Mutations in a nanobody against the calcium uniporter protein

Target, the calcium uniporter protein from Obtectomera (possibly a single domain): MFYSLVPEVSVTYRRGLPVITVPLPSRRERCRFTLRPVSQTVGDLLEQVKAEDRGVERAVALAADERVRIASSDTVESLLENDFRLLINDIEYYVKSPTQVCTLVI

Starting nanobody, numbered sequentially along the chain: DVQLQASGGGSVQAGGSLRLSCVASQNIDDFAFMGWYRQVPGSQRERVALISYGDTSYAGSVEGRFTISRDNAKNSIYLQMNNLKPEDSAVYYCRAMGEGDYWGQGTQVTVSS

A model of the two together, with the target as the first chain:
């Protein structure tokens, strides 16, 4: 039985660069996407996701709070200021921002 | 916990130069980006310059006049500010973002006409 989940993805770091690791439709393992926060736009990231797997027909970044589409021209640096959602085809992934992790520690 | 120590502010006449420094308490290779922001009283803090390894970005108002750089051996970033204008007067804050979001205490820059 398959059921809809709200999977959570964390931003991790590999040699200082932020990395998100997400499942893609045609891949057995999660795919890593290294982000370049200063030079990369949201649109660049989404095109990279689509280019990685031909089974990705739609990739969209949404604001976590209201699920409003995040502009493709926004920088990845600004994307990382808050949690966001990454919609790949019909599945949303909740992406935890580095800035929010510090506020959750007890 | 990460600490950022900003320094190099001061008073200078318009057209002058200043160099800001920000020293981190840990290896700056661990951050996704670092940068400089500035704030005048009563306004929101604004982005001035960002650096992530070899990538840099500048606010339009400072492009061509300011240069951000990093020195990994000293765990530091710098902001070289040339051709300063009175509107550049502000408190300048260093920021580092990675697995957390860290800010320095700020350093005052005052540019007189």
């Amino acid at each position: 039985m398959f059921y809809s989940l709200v999977p959570e993805v964390s931003v991790t770091y590999r040699r200082g660069l932020p990395v998100i690791t997400v499942p893609l439709p045609s891949r057995r393992e999660r795919c890593r996407f290294t982000l370049r926060p200063v030079s990369q736009t949201v649109g660049d990231l989404l095109e990279q996701v689509k280019a990685e797997d031909r089974g990705v027909e739609r990739a969209v970044a949404l604001a976590a709070d209201e699920r409003v589409r995040i502009a493709s021209s926004d920088t990845v640096e600004s994307l990382l200021e808050n949690d966001f959602r990454l919609l790949i085809n019909d599945i949303e992934y909740y992406v935890k921002s580095p800035t929010q992790v510090c506020t959750l520690v007890i | 916990d990460v600490q950022l120590q900003a320094s190099g502010g001061g008073s200078v006449q318009a057209g002058g130069s200043l160099r800001l420094s920000c020293v981190a308490s840990q290896n700056i290779d661990d951050f996704a980006f670092m940068g400089w922001y500035r704030q005048v009283p009563g306004s929101q803090r604004e982005r001035v310059a960002l650096i992530s390894y070899g990538d840099t970005s500048y606010a339009g108002s400072v492009e061509g006049r300011f240069t951000i750089s990093r020195d990994n051996a000293k765990n530091s970033i710098y902001l070289q500010m040339n051709n300063l204008k009175p509107e550049d007067s502000a408190v300048y804050y260093c920021r580092a973002m990675g697995e957390g979001d860290y800010w320095g205490q700020g350093t005052q820059v005052t540019v007189s006409s």

Structures and binding changes alike were computed rather than measured, and each outcome reflects how a prediction model judged that variant's interface.

Variant 1. With Leu50→Trp + Thr56→Val + Asp101→Thr, the nanobody was expected to be a weaker binder than the starting design, which remained the current lead. Binder Leu50 had rested against target Val38 and Glu77, binder Thr56 had grazed Val38, and binder Asp101 had lain against target Thr99, near the like charge of Glu81. The variant could not be placed reliably on the target. Tryptophan may have crowded the CDR2 contact, but the three effects were not separable.

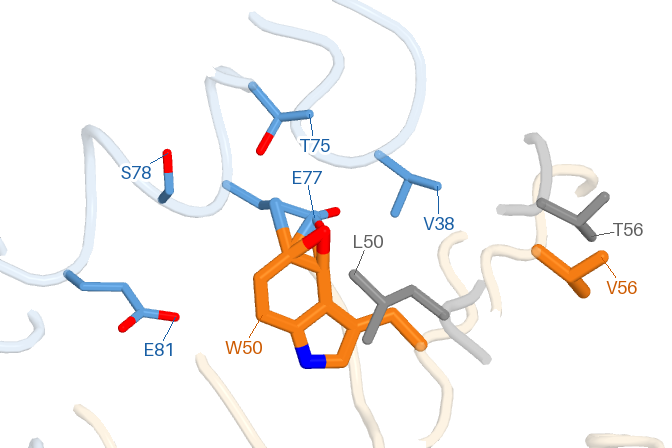
Leu50→Trp and Thr56→Val, with old side chains in gray, new ones in orange, and target residues including Val38, Glu77 and Glu81 in blue. Here and below, any dashes link polar atoms that lie close in one sampled model; the description keeps to bonds found in a majority of the models.

Variant 2. Gly98→Glu, in CDR3, gave what was expected to be a weaker binder. The glycine backbone had formed a hydrogen bond with target Tyr13. No dependable model of the new complex emerged, so whether that bond survived the addition of a charged side chain was unknown.

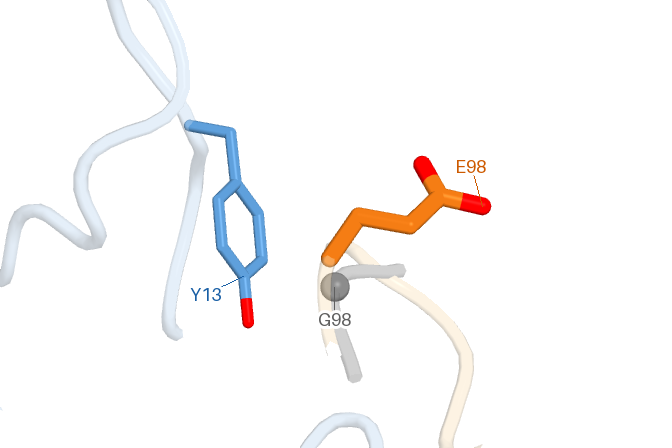
Gly98→Glu beside target Tyr13.

Variant 3. The CDR2 mutation Ser52→Val was expected to weaken binding. Serine had sat against target Val38, whereas the valine variant had no well-defined binding position. Although valine is a natural partner for another hydrophobic side chain, its branched shape may have needed more room than this site offered.

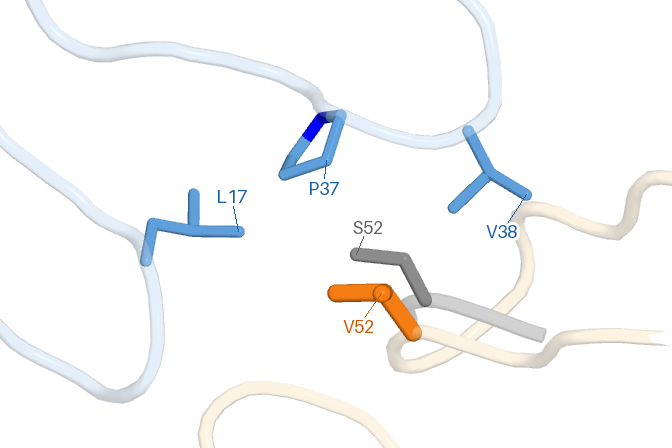
Ser52→Val with target Leu17, Pro37 and Val38.

Variant 4. Ala32→Thr made for a weaker predicted binder. This CDR1 alanine had made a nonpolar contact with the ring of target Pro18. Threonine adds a branch and a hydroxyl, which plausibly suited that contact poorly, though the new complex was too uncertain to confirm this.

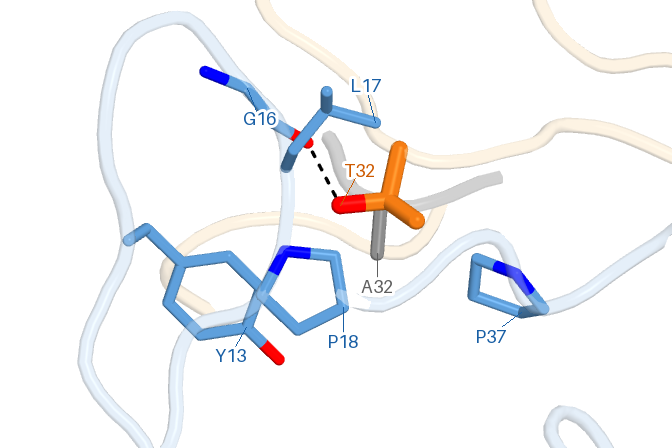
Ala32→Thr with target Tyr13, Pro18 and neighbouring residues.

Variant 5. Phe31→Tyr + Tyr53→His + Met97→Leu was expected to be a much stronger binder and became the current lead. Binder position 31 only brushed target Gly16, before and after. In CDR2, Tyr53 had touched target Leu17 and hydrogen-bonded to the backbone of target Arg15, while the smaller His53 lay against Gly16 and Leu17. In CDR3, Leu97 kept methionine's contact with target Thr99 but not that with Leu80. The more compact side chains may have fitted better, but the contacts did not clearly explain so large a gain, and no single mutation could be credited.

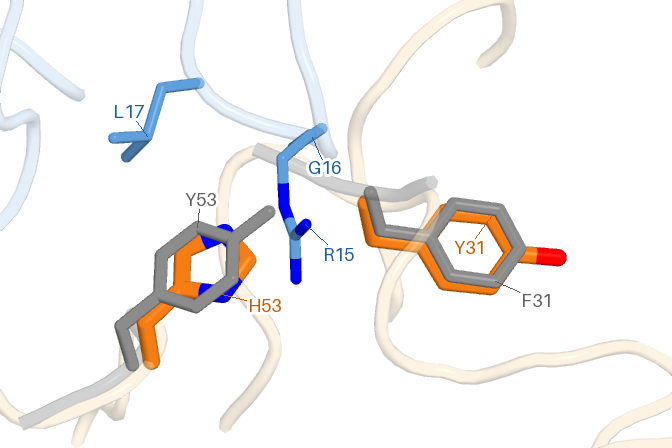
Tyr53→His and Phe31→Tyr with target Arg15, Gly16 and Leu17.

Variant 6. Combining Ser52→Trp + Asp55→Ala + Glu99→Ile was expected to yield a much weaker binder than the current lead. Binder Asp55 had formed a salt bridge with target Arg36 and a hydrogen bond with target Ser39, neither of which an alanine side chain can make. Binder Ser52 and Glu99 had contacted target Val38 and Tyr13, respectively. No reliable complex was predicted, and both the missing carboxylate at 55 and the bulk at 52 were plausible causes.

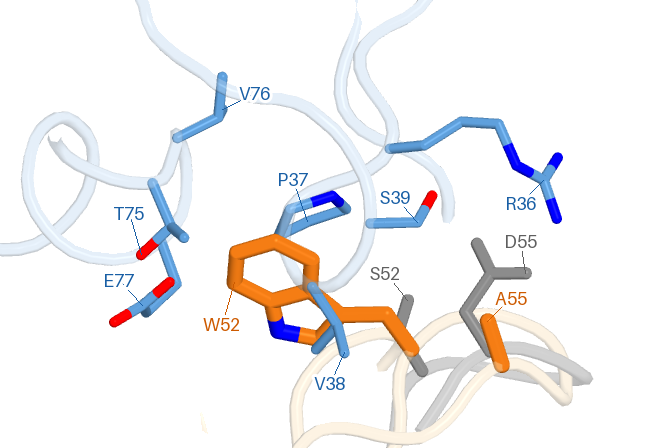
Ser52→Trp and Asp55→Ala, overlaid on the earlier design's pose, with target residues including Arg36, Val38 and Ser39.

Variant 7. For Gly98→Thr, the expectation was a much weaker binder. The current lead bonded to target Tyr13 through the backbone at this position, but the variant's placement was unresolved. Threonine branches close to the main chain and may have disfavored the CDR3 shape needed for that bond.

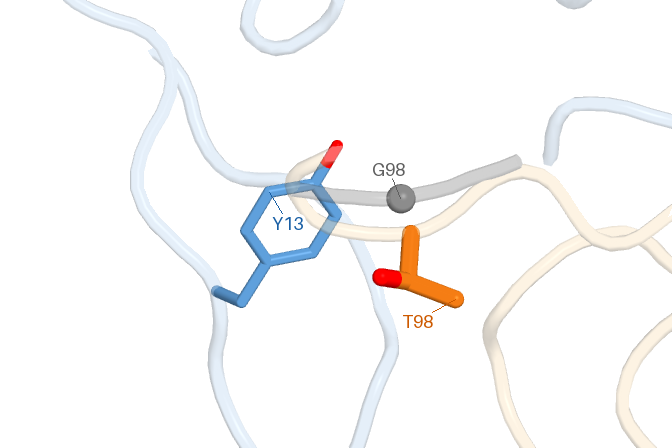
Gly98→Thr near target Tyr13, with the variant superimposed on the earlier design's pose.

Variant 8. The CDR3 variant Glu99→Arg + Gly100→Lys + Asp101→Ser was expected to be a weaker binder. Binder Glu99 had rested on target Tyr13, whereas Arg99 only skimmed Tyr13 and Pro98. Binder position 100 stayed marginally in touch with target Pro98, and Ser101 retained the contact with target Thr99. Looser packing at Tyr13 or the loop's marked shift toward positive charge could have contributed.

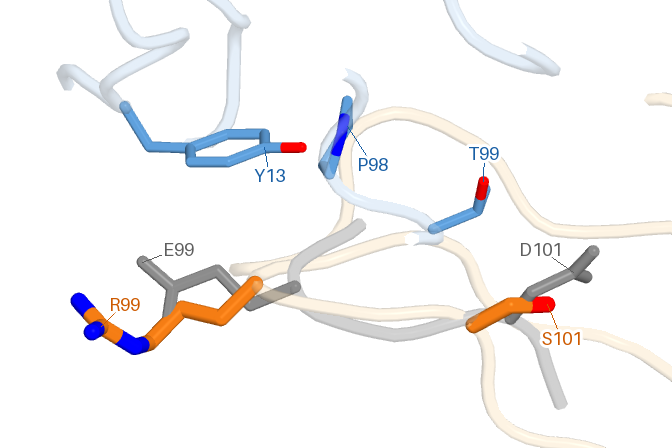
Asp101→Ser and Glu99→Arg with target Tyr13, Pro98 and Thr99.

Variant 9. Ile51→Tyr, in CDR2, was expected to produce a much stronger binder, and this variant became the current lead. Neither residue made more than glancing contact with target Val38. The difference appeared two positions along, where binder His53 gained a hydrogen bond to the backbone of target Arg15 and another from its own backbone to target Arg36. Tyrosine therefore probably acted indirectly, by adjusting how CDR2 met the target.

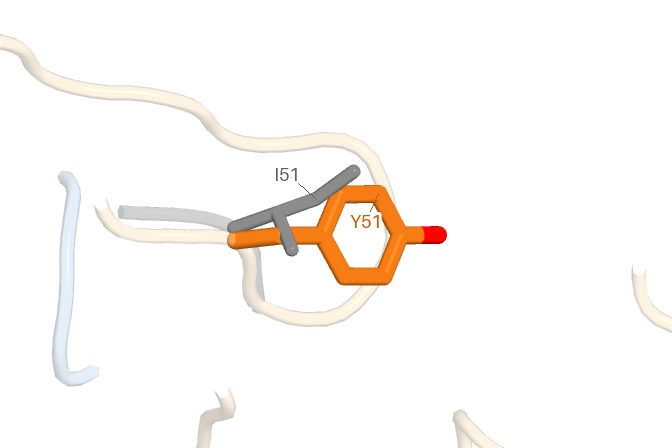
Ile51→Tyr, with no target residue near enough to be drawn.

Variant 10. With Gly98→Met, the nanobody was expected to be a stronger binder, and the mutation was carried into the current lead. The backbone hydrogen bond to target Tyr13 persisted. In CDR1, Asp30 gained a contact with Tyr13, and the backbone-to-backbone bond with target Gly16 passed from binder Ala32 to Tyr31. Binder His53 switched its hydrogen bond from the backbone of target Arg15 to that of Gly16, and binder Phe33 lost contact with target Pro37. Being flexible, uncharged and unbranched, methionine may have allowed a small reseating that glutamate and threonine did not, although those were tested in earlier leads.

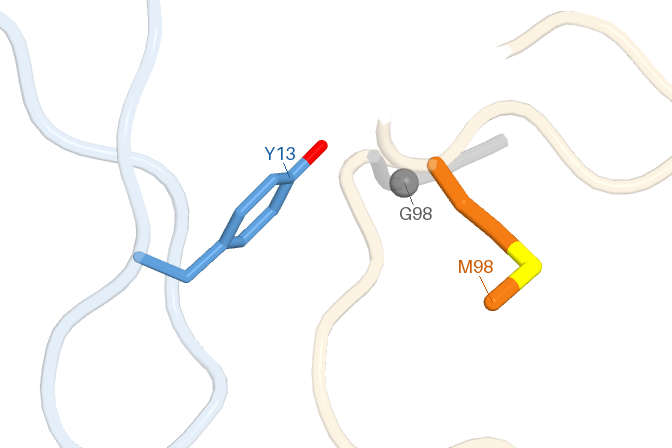
Gly98→Met beside target Tyr13.

Variant 11. Ala32→Leu + Phe33→Trp + Met98→Arg was expected to be a far weaker binder. Both larger CDR1 side chains reached more of the target: Leu32 added Tyr13 and Pro98 to its contact with Pro18, and Trp33 added Pro37 and Leu80 to its contact with Glu77. Binder Arg98 kept the backbone bond to Tyr13. However, binder Asp30 came off Tyr13, and binder Tyr31 and His53 lost their hydrogen bonds to target Gly16. The extra packing apparently did not make up for these losses.

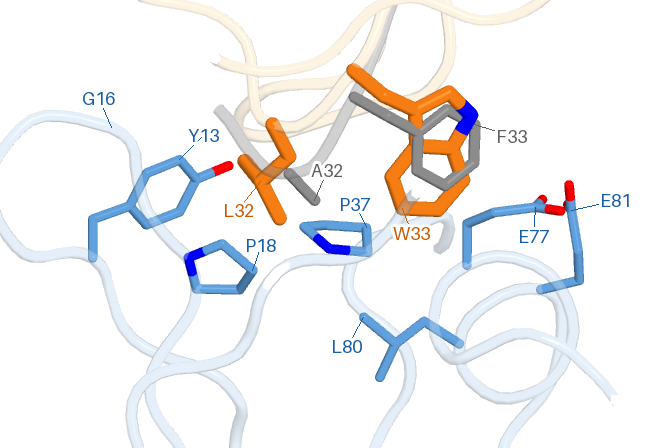
Ala32→Leu and Phe33→Trp among target residues including Tyr13, Pro18, Pro37, Glu77 and Leu80.

Variant 12. After Tyr31→Phe + Ala32→Asn + Tyr51→Leu, a much weaker binder was expected. In the current lead, Tyr31 shared a backbone bond with target Gly16, Ala32 met target Pro18, and Tyr51 lay just within reach of target Val38. The variant's contacts could not be assigned with confidence. A larger, polar residue facing proline may have been costly, as may the removal of the tyrosine that helped in variant 9.

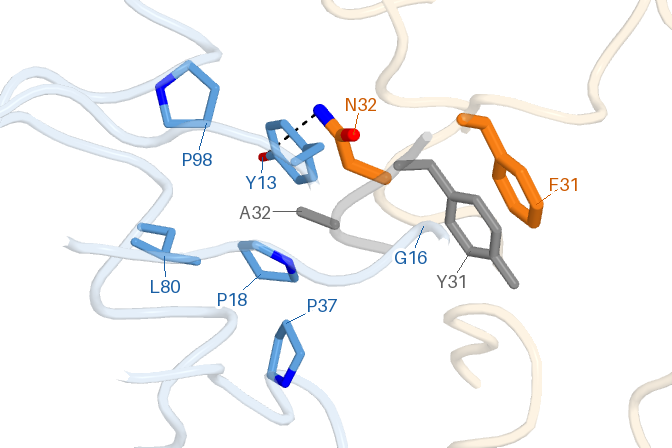
Ala32→Asn and Tyr31→Phe with target Tyr13, Gly16, Pro18 and nearby residues.

Variant 13. Asp29→Gly, in CDR1, was expected to make the nanobody a weaker binder. Both residues only grazed target Gly16, so the contacts did not explain the result. Glycine's greater backbone freedom may have left the loop less well organized.

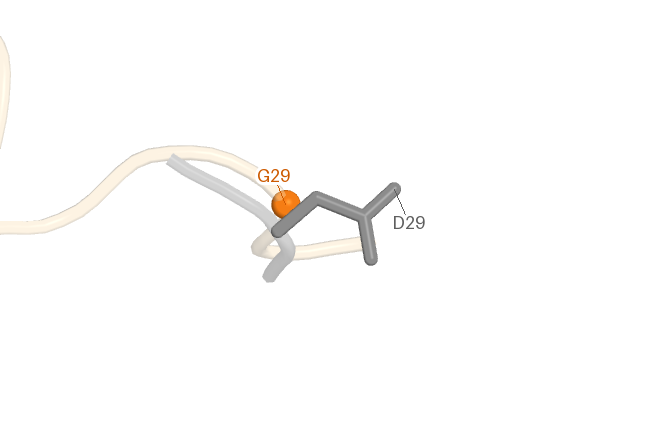
Asp29→Gly, with no target residue within drawing distance.

Variant 14. The combination Asp29→Asn + Met98→Gly + Asp101→Ser was expected to bind much more weakly. Binder Asn29 brushed target Arg15 as well as Gly16, Gly98 kept the backbone bond to target Tyr13, and Ser101 still met target Thr99. As in variant 11, binder Asp30 lost Tyr13, and binder Tyr31 and His53 lost their bonds to Gly16. These interactions had arrived with Met98 and vanished in both variants that replaced it, which suggested that they depended on it, though neither variant changed it alone.

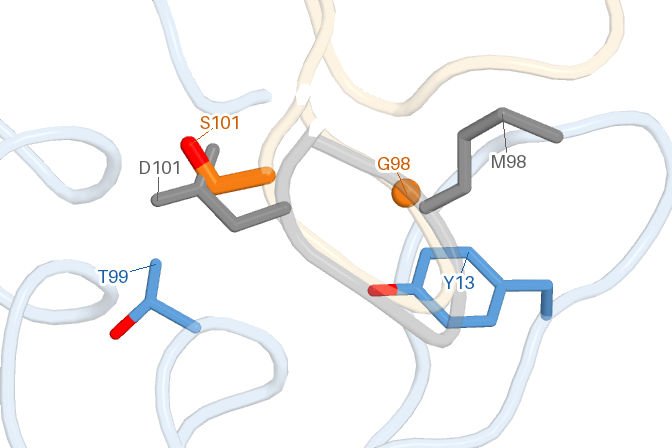
Asp101→Ser and Met98→Gly with target Tyr13 and Thr99.

Variant 15. Arg95→Tyr, in CDR3, resulted in a much weaker predicted binder. Arginine had formed a salt bridge with Glu81 on a target helix, and the variant found no trustworthy position on the target. Neutral tyrosine cannot supply that charge pairing, which was the likeliest explanation.

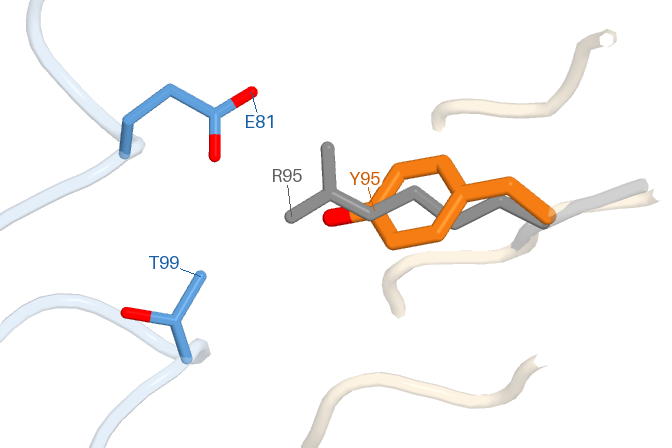
Arg95→Tyr, overlaid on the earlier design's pose, with target Glu81 and Thr99.

Variant 16. The CDR1 variant Asp30→Phe was expected to be a weaker binder. Aspartate had lain against target Tyr13, but phenylalanine did not pair with that aromatic ring and merely skimmed target Gly16. The adjacent binder Tyr31 also lost its backbone bond to Gly16, suggesting that the bulky side chain had shifted this stretch of the loop.

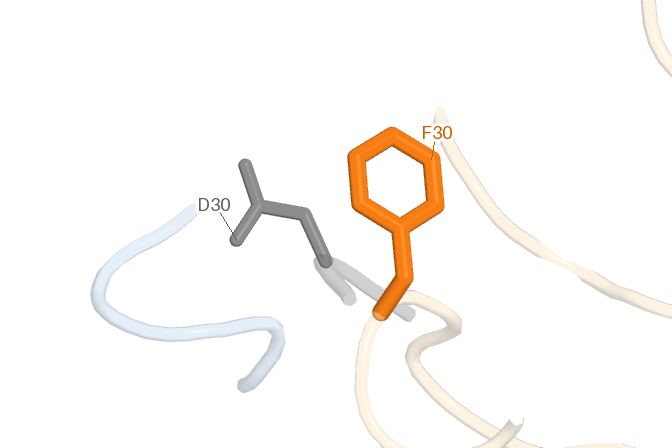
Asp30→Phe, with the earlier binder laid onto the new pose and no target residue close enough to appear.

Variant 17. Tyr51→Pro was expected to weaken binding greatly. Tyrosine had made only a peripheral contact with target Val38, yet the proline variant gave no dependable complex. Proline restricts the backbone and lacks an amide hydrogen, so it may have distorted CDR2, consistent with a structural role for position 51.

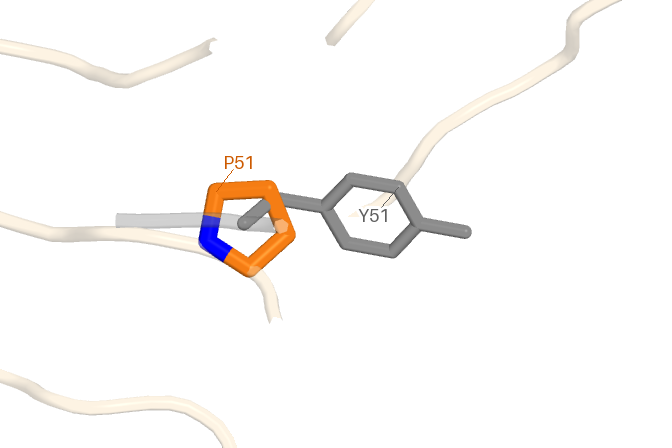
Tyr51→Pro, superimposed on the earlier design's pose, with no target residue near enough to be shown.

Variant 18. With His53→Tyr + Ser57→Trp + Tyr102→Leu, the expected result was a much weaker binder. Binder His53 had contacted target Gly16 and Leu17 and formed hydrogen bonds with Gly16 and Arg36. Binder Ser57 and Tyr102 had scarcely reached target Val38 and Thr103, respectively. The variant's binding position was uncertain. His53 had the most contacts to lose, but its contribution was not isolated.

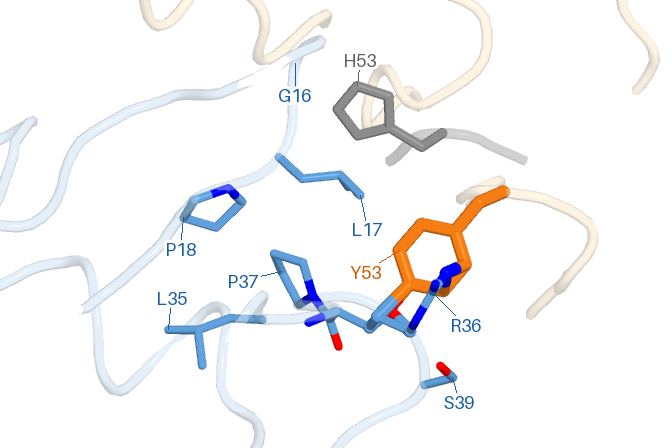
His53→Tyr with target Gly16, Leu17, Arg36 and surrounding residues.

The best design overall was variant 10, which carried Phe31→Tyr + Ile51→Tyr + Tyr53→His + Met97→Leu + Gly98→Met. It was expected to be a much stronger binder than the starting nanobody, and its interface was modelled with confidence.

Final sequence: DVQLQASGGGSVQAGGSLRLSCVASQNIDDYAFMGWYRQVPGSQRERVALYSHGDTSYAGSVEGRFTISRDNAKNSIYLQMNNLKPEDSAVYYCRALMEGDYWGQGTQVTVSS

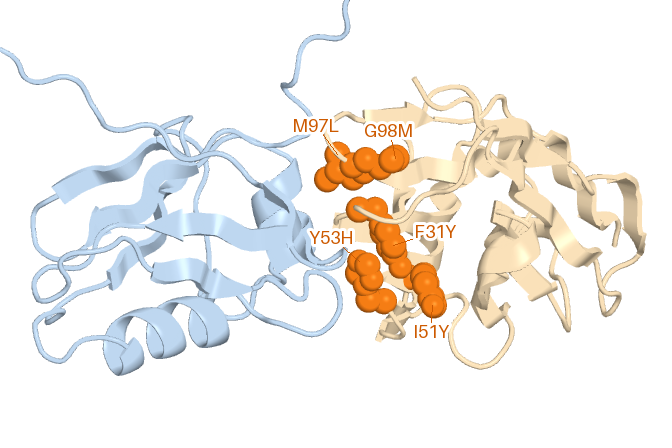
The whole final complex, with the target in pale blue, the binder in pale orange, and side chains that differ from the start as orange spheres.

The predictions favored a binder that met the target's charged residues with opposite charges. Binder Arg47, in the framework, and Arg95 paired with target Glu77 and Glu81, while binder Asp55 paired with target Arg36. Of these three, only Arg95 was tested alone. Around them, hydrophobic side chains supplied packing: binder Phe33 and Leu50 against target Glu77, Leu50 also against target Val38, and binder Leu97 against target Pro98 and Thr99.

Along the target stretch from Tyr13 to Pro18, the favored design relied on a close fit and hydrogen bonds involving the backbone. Binder Tyr31 and His53 bonded to target Gly16, while binder Asp30, Met98 and Glu99 gathered around target Tyr13. Small residues were preferred at binder positions 32 and 52, where alanine faced target Pro18 and serine faced target Val38. Tyrosine at 51 and methionine at 98 each improved predicted binding on its own, apparently by positioning other residues.

The predictions argued against larger side chains at binder positions 32 and 52, glutamate or threonine at 98, glycine at 29, phenylalanine at 30, proline at 51, and loss of the arginine at 95. Every variant that introduced tryptophan was also expected to be a weaker binder, although each carried other mutations as well.